# A nanobody against a flax coiled-coil protein

A histidine flanked by cysteines sits in a loop of coiled-coil domain-containing protein 94 from Linum trigynum. The starting nanobody meets this loop with CDR2 and lays CDR3 along the neighboring strands.

Target sequence: MENPPRLARTIRAILPVSVRCDTCQGYMYKGSKFNIGKEEVAGEAYLGIPIWRLHFRCSHCLSAFTIKSDPKNSEFVAETGATRQRNLELEQLRAALDEVEVAALEG

Starting nanobody: DVQLVESGGGLVNPGGSLRLSCAASGRIPSDAVMGWFRQAPGKEREFVVAISSRGGTYDAVSLEGRFTISRDNAKNTVYLQINSLRPEDTAVYYCASLDVGGGFFLEEAENWDYWGQGTLVTVSS

Every structure and binding effect here is computed, and none is measured. Residues are numbered sequentially along each chain, not by an antibody scheme. Each round mutates the running best, initially the starting nanobody, and is judged against it.

## The strands around target N35 and R57

Problem 1. Binder F104 packs against target I36 and H55, with backbone hydrogen bonds to N35 and R57. Binder D113 forms a salt bridge with target R12. What does F104Y+D113E do?

Solution. The pair is predicted to be neutral, and the running best stands. Y104 keeps the backbone bonds and lies against target L7, I36, H55 and F56, while E113 keeps the salt bridge. Each mutation seems to preserve the chemistry that matters, a ring and a negative charge.

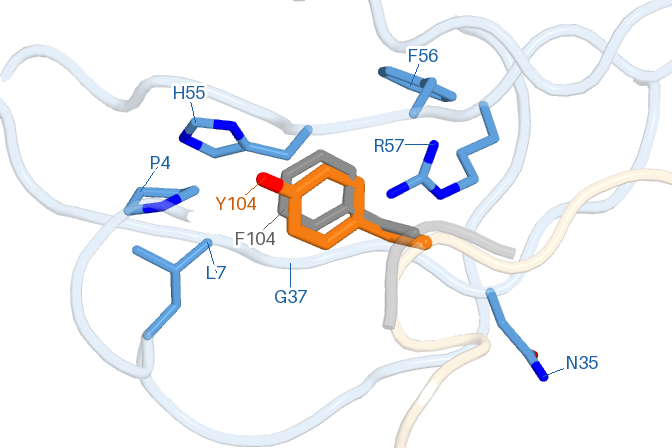
F104Y near target L7, H55 and F56, with the old side chain gray, the new one orange and target residues blue. Only one of the repeated predictions is pictured each time, with dashes for its possible hydrogen bonds; only those that persist from model to model count as bonds in the text.

Problem 2. Binder G103 only grazes target N35 and R57. How does G103L fare?

Solution. Predicted binding is reduced, so glycine stays. Leucine does pack against target N35, but a bulky, greasy group may crowd this polar spot.

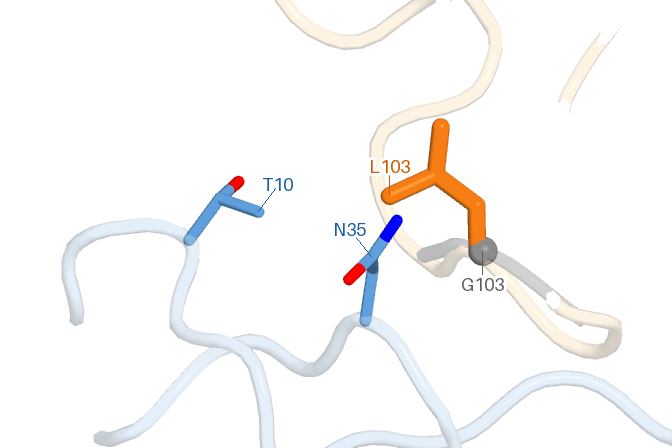
G103L with target T10 and N35.

Problem 3. Binder Y58, in CDR2, rests on target R57 and L62. What follows from Y58D?

Solution. The calculation disfavors it and finds no dependable pose, so it is dropped. Aspartate could in principle pair with arginine, but it probably cannot replace a broad ring covering both target side chains.

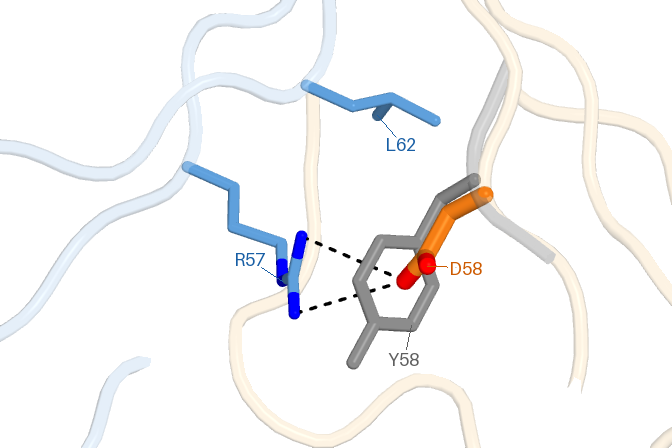
Y58D with target R57 and L62.

Problem 4. Binder G101 lightly brushes target K33, C58, S59 and L62, and G102 bonds backbone to backbone with target N35. What about G101S+G102T?

Solution. This pair is predicted to boost binding and becomes the running best. T102 keeps the backbone bond and adds packing on target F34 and S59, while S101 makes only faint contact. Binder Y58 gains a hydrogen bond to target R57 and binder D99 a salt bridge with target R12, though V100 leaves target F34. Small side chains may fill space and steady the loop, but neither mutation can take the credit alone.

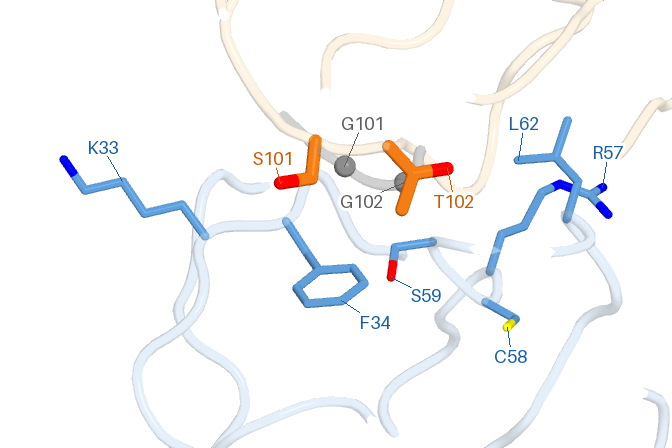
G101S+G102T near target K33, F34 and S59.

Problem 5. Binder L98 hardly reaches target N35. Does L98T matter?

Solution. It is predicted to be strongly deleterious and is discarded. T98 has no lasting target contact, and binder Y58 loses its hydrogen bond to target R57, although other contacts appear. These shifts do not explain so large a drop; leucine may support the shape of CDR3.

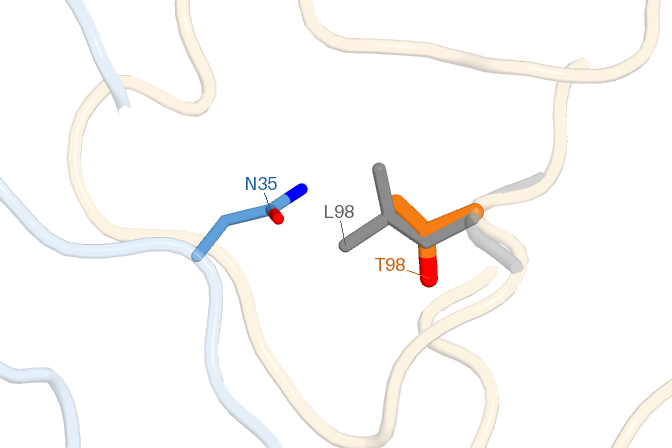
L98T beside target N35.

## The histidine loop and the flanks of CDR3

Problem 6. Binder G56 makes a backbone hydrogen bond with the backbone of target H60. What happens with G56W?

Solution. The variant is far less likely to bind, by the model, and is set aside. No reliable pose emerges. This CDR2 turn probably needs glycine's flexibility or lacks room for tryptophan.

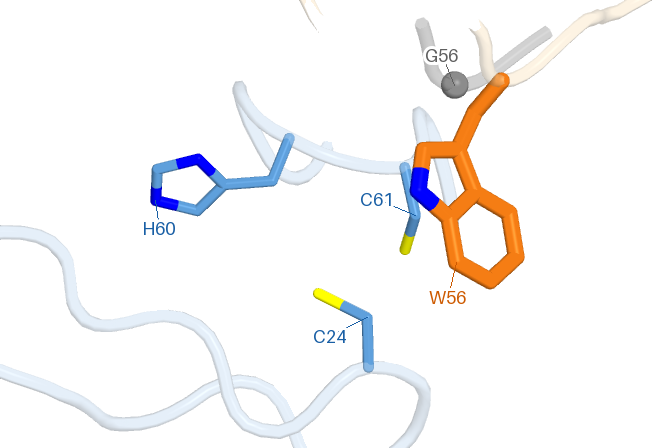
G56W near target C24, H60 and C61.

Problem 7. Binder V100 packs against target R12 and N35. How does V100P compare?

Solution. Predicted binding is sharply reduced, and valine stays. The model cannot settle on a complex. Proline restricts the backbone and removes its amide hydrogen, which may distort the stretch of CDR3 that follows the target strand.

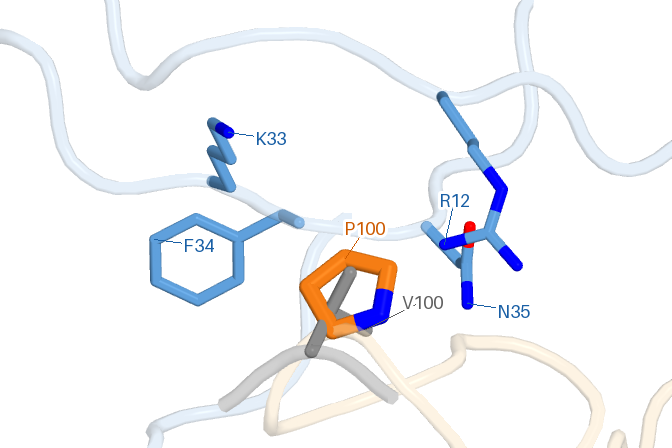
V100P with target R12, K33, F34 and N35.

Problem 8. Binder L106 leans on target R57. What does L106N bring?

Solution. The calculation strongly disfavors it, and it is not kept. The pose becomes uncertain. Asparagine is similar in size but polar, so the likely loss is nonpolar cover for the arginine's hydrocarbon stem.

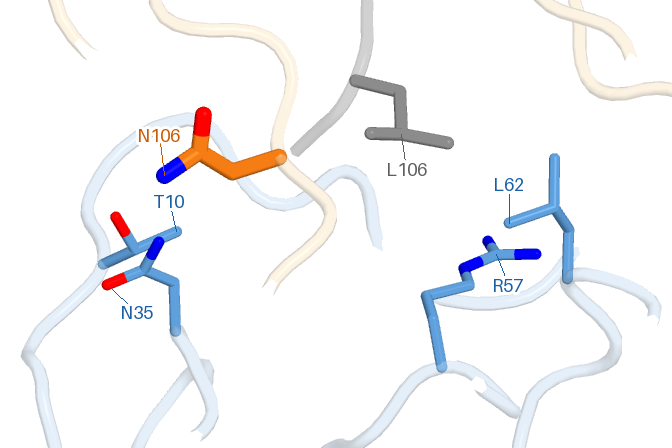
L106N near target R57 and L62.

Problem 9. Binder I51 makes only glancing contact with target L62. What is the effect of I51W?

Solution. It is predicted to diminish binding greatly, leaving the running best in place. There is no trustworthy pose to inspect. This position usually faces a nanobody's core, where tryptophan could displace CDR2.

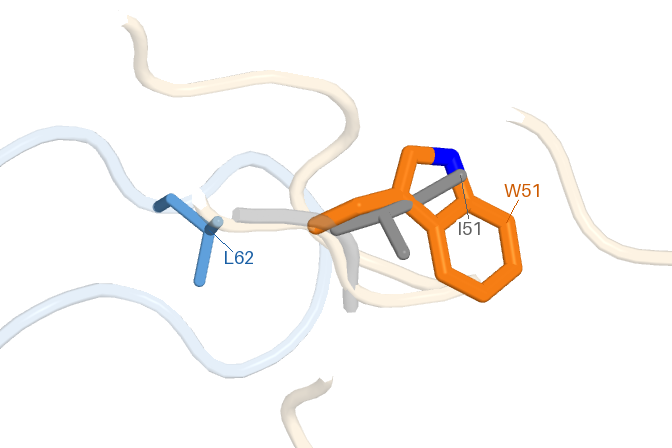
I51W, overlaid on the earlier design's pose, with target L62.

Problem 10. With binder I51 still skimming target L62, and V100 on target R12 and N35, how does I51P+V100I do?

Solution. By the model, this variant is much less likely to bind, and both mutations are dropped. Its placement is unresolved. Proline could disrupt the strand leading into CDR2, so the seemingly mild V100I cannot be judged separately.

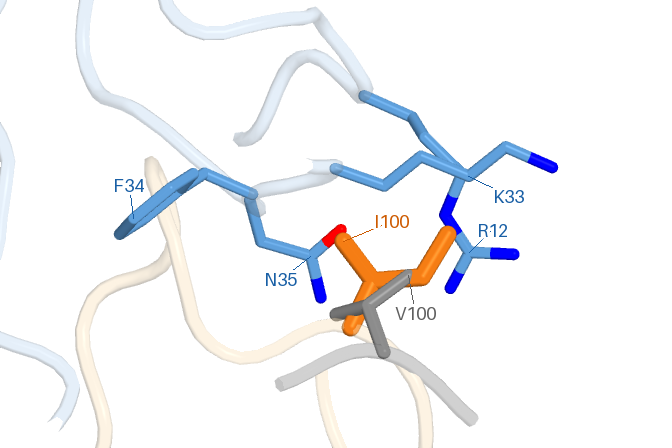
V100I, overlaid on the earlier design's pose, near target R12, K33 and N35.

## CDR3 beside target R9, T10 and N35

Problem 11. Binder N111 packs on target T10 and hydrogen-bonds to it. What comes of N111E?

Solution. Predicted binding is improved, and E111 joins the running best. The glutamate itself only brushes target T10 and N35. Elsewhere, binder V100 regains target F34, S101 bonds backbone to backbone with target K33, and T102 packs on target R57. The loop may seat better, and a negative charge plausibly suits a surface bearing target R9 and R12.

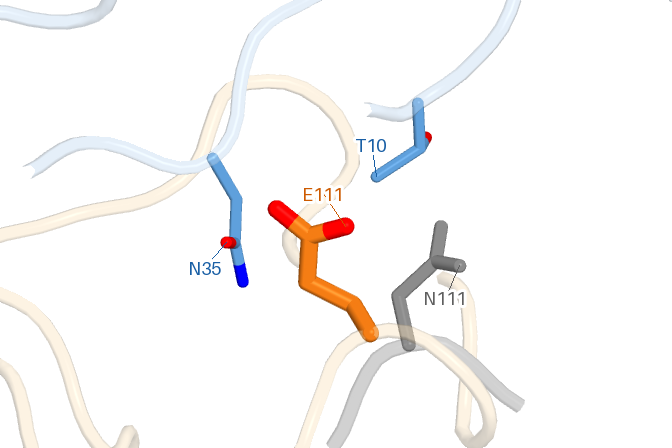
N111E with target T10 and N35.

Problem 12. Binder F105 spreads over target A8, R9, T10 and G37. What does F105I do?

Solution. It is predicted to be highly deleterious, so phenylalanine remains. Isoleucine merely skims target R6 and T10. A flat ring apparently covers this shallow patch in a way that a shorter, branched chain cannot.

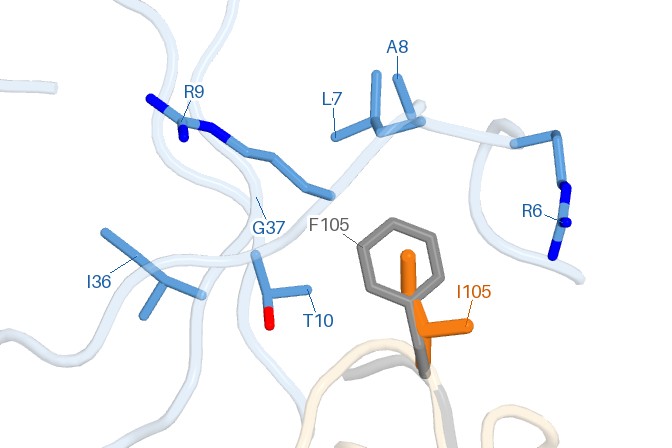
F105I near target A8, R9, T10 and G37.

Problem 13. Binder S101 hydrogen-bonds to the backbone of target K33 through both its hydroxyl and its own backbone. What about S101P?

Solution. Predicted binding is essentially unchanged, and the running best keeps serine. Proline gives up those bonds, and binder V100 and T102 lose some packing, while T102 gains a hydrogen bond to the backbone of target R57. That bond, or a stiffer loop, may offset the losses.

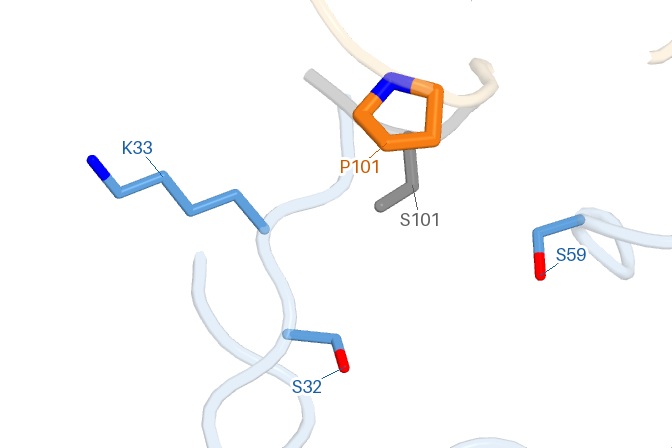
S101P with target S32, K33 and S59.

Problem 14. Binder G103 still lies just within reach of target N35 and R57. How does G103R fare?

Solution. The calculation disfavors it heavily, and it is discarded. Arginine packs on target N35, but despite some new contacts, binder V100 loses target R12 and K33, and G56 loses its bond to target H60. A long, positive side chain may push the binder out of position on this arginine-rich face.

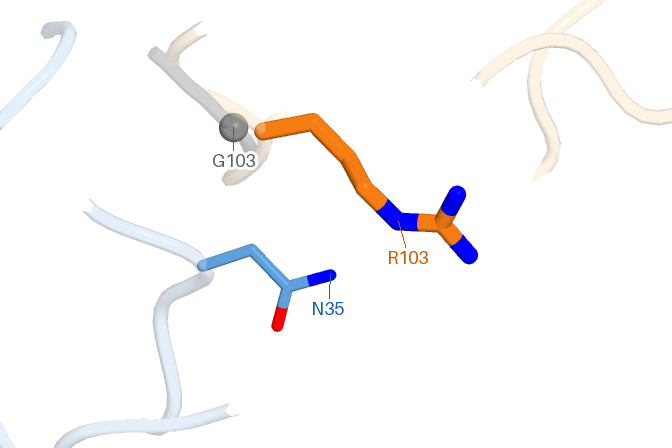
G103R beside target N35.

Problem 15. From the same binder glycine, at the fringe of target N35 and R57, what does G103T give?

Solution. This mutation is predicted to be beneficial and enters the running best. Threonine makes little contact itself. Binder E111 now forms a salt bridge with target R9 and a hydrogen bond to N35, and binder T102 bonds to the backbone of target R57. Lost are binder T102's packing on target F34, F105's on target T10 and D113's salt bridge with target R12. A compact, polar residue may shape the loop without the crowding suspected for leucine and arginine.

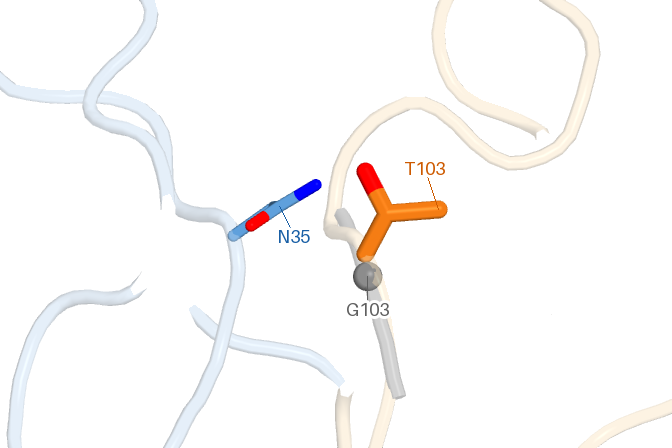
G103T beside target N35.

## CDR2 at target H60 and CDR3 on the strands

Problem 16. Binder S52 hydrogen-bonds to the backbone of target H60 and packs on H60 and L62. What follows from S52G?

Solution. The variant is more likely to bind, by the model, and becomes the running best. Glycine has little contact, and binder R54 loses a hydrogen bond to target H60. However, binder S53 now bonds backbone to backbone with target S59, and binder V33 packs on target S59 and L62. Removing the side chain probably lets its neighbors move closer.

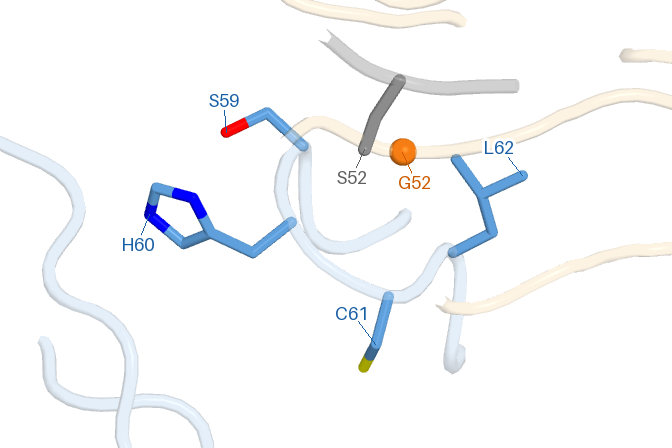
S52G with target S59, H60, C61 and L62.

Problem 17. Binder F104 sits among target L7, I36, H55 and F56, its backbone bonded to target N35 and R57. What is the effect of F104L?

Solution. A steep fall in binding is predicted, so F104 stays. The model offers no convincing pose. Since tyrosine was tolerated in round 1, this pocket seems to need an aromatic ring, beyond simple hydrophobicity.

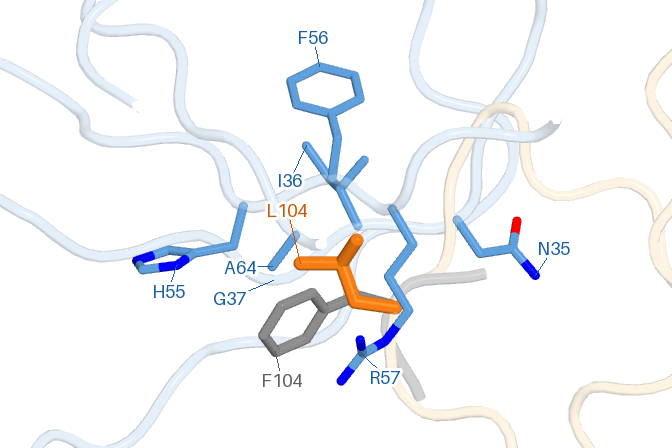
F104L, overlaid on the earlier design's pose, near target I36, H55 and F56.

Problem 18. Binder T103 lightly touches target N35 and R57, while E111 pairs with target R9 and hydrogen-bonds to N35. How does T103I+E111Y do?

Solution. The pair is strongly disfavored by the calculation and is not adopted. No firm pose is found. Tyrosine cannot form the salt bridge, and isoleucine replaces a hydroxyl with greasy bulk; either or both could be responsible.

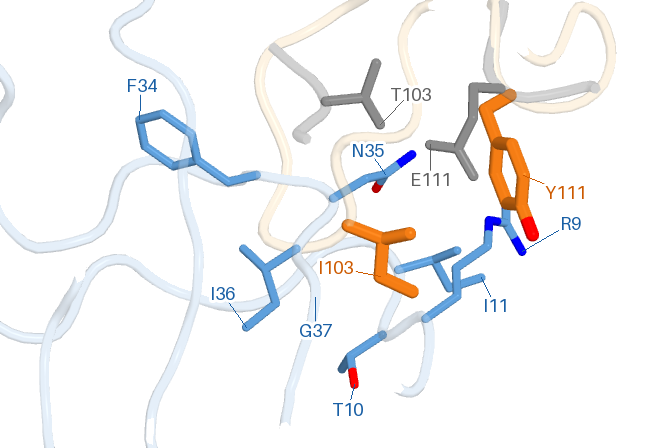
T103I+E111Y, overlaid on the earlier design's pose, near target R9, T10 and N35.

## The whole interface

The overall best comes from round 16 and carries S52G+G101S+G102T+G103T+N111E. Its predicted binding is far better than the start's, and its interface is modelled with confidence.

Final nanobody: DVQLVESGGGLVNPGGSLRLSCAASGRIPSDAVMGWFRQAPGKEREFVVAIGSRGGTYDAVSLEGRFTISRDNAKNTVYLQINSLRPEDTAVYYCASLDVSTTFFLEEAEEWDYWGQGTLVTVSS

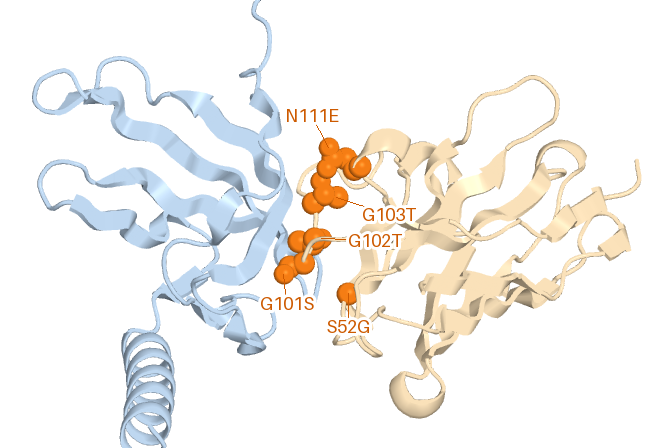
The final complex, with the target pale blue, the binder pale orange and side chains that differ from the start as orange spheres.

The predictions favor a CDR3 whose backbone bonds to target K33, N35 and R57, anchored by aromatic rings. Binder position 104 wants phenylalanine or tyrosine against target I36, H55 and F56, and position 105 favors phenylalanine over target R9 and G37. Binder Y58 and L106 supply ring and aliphatic cover for target R57 and L62. Acidic side chains at binder 99 and 111 meet target R12 and R9.

Where the chains run close, the calculations prefer small residues: valine at binder 100, serine or proline at 101, threonine at 102 and 103, and glycine at 52 and 56, where CDR2 meets the loop around target H60. They argue against bulk at 56 and 103, proline at 100, short polar replacements at 58 and 106, and loss of either CDR3 anchor ring. Binder I51 and L98 also appear worth keeping, although they scarcely contact the target.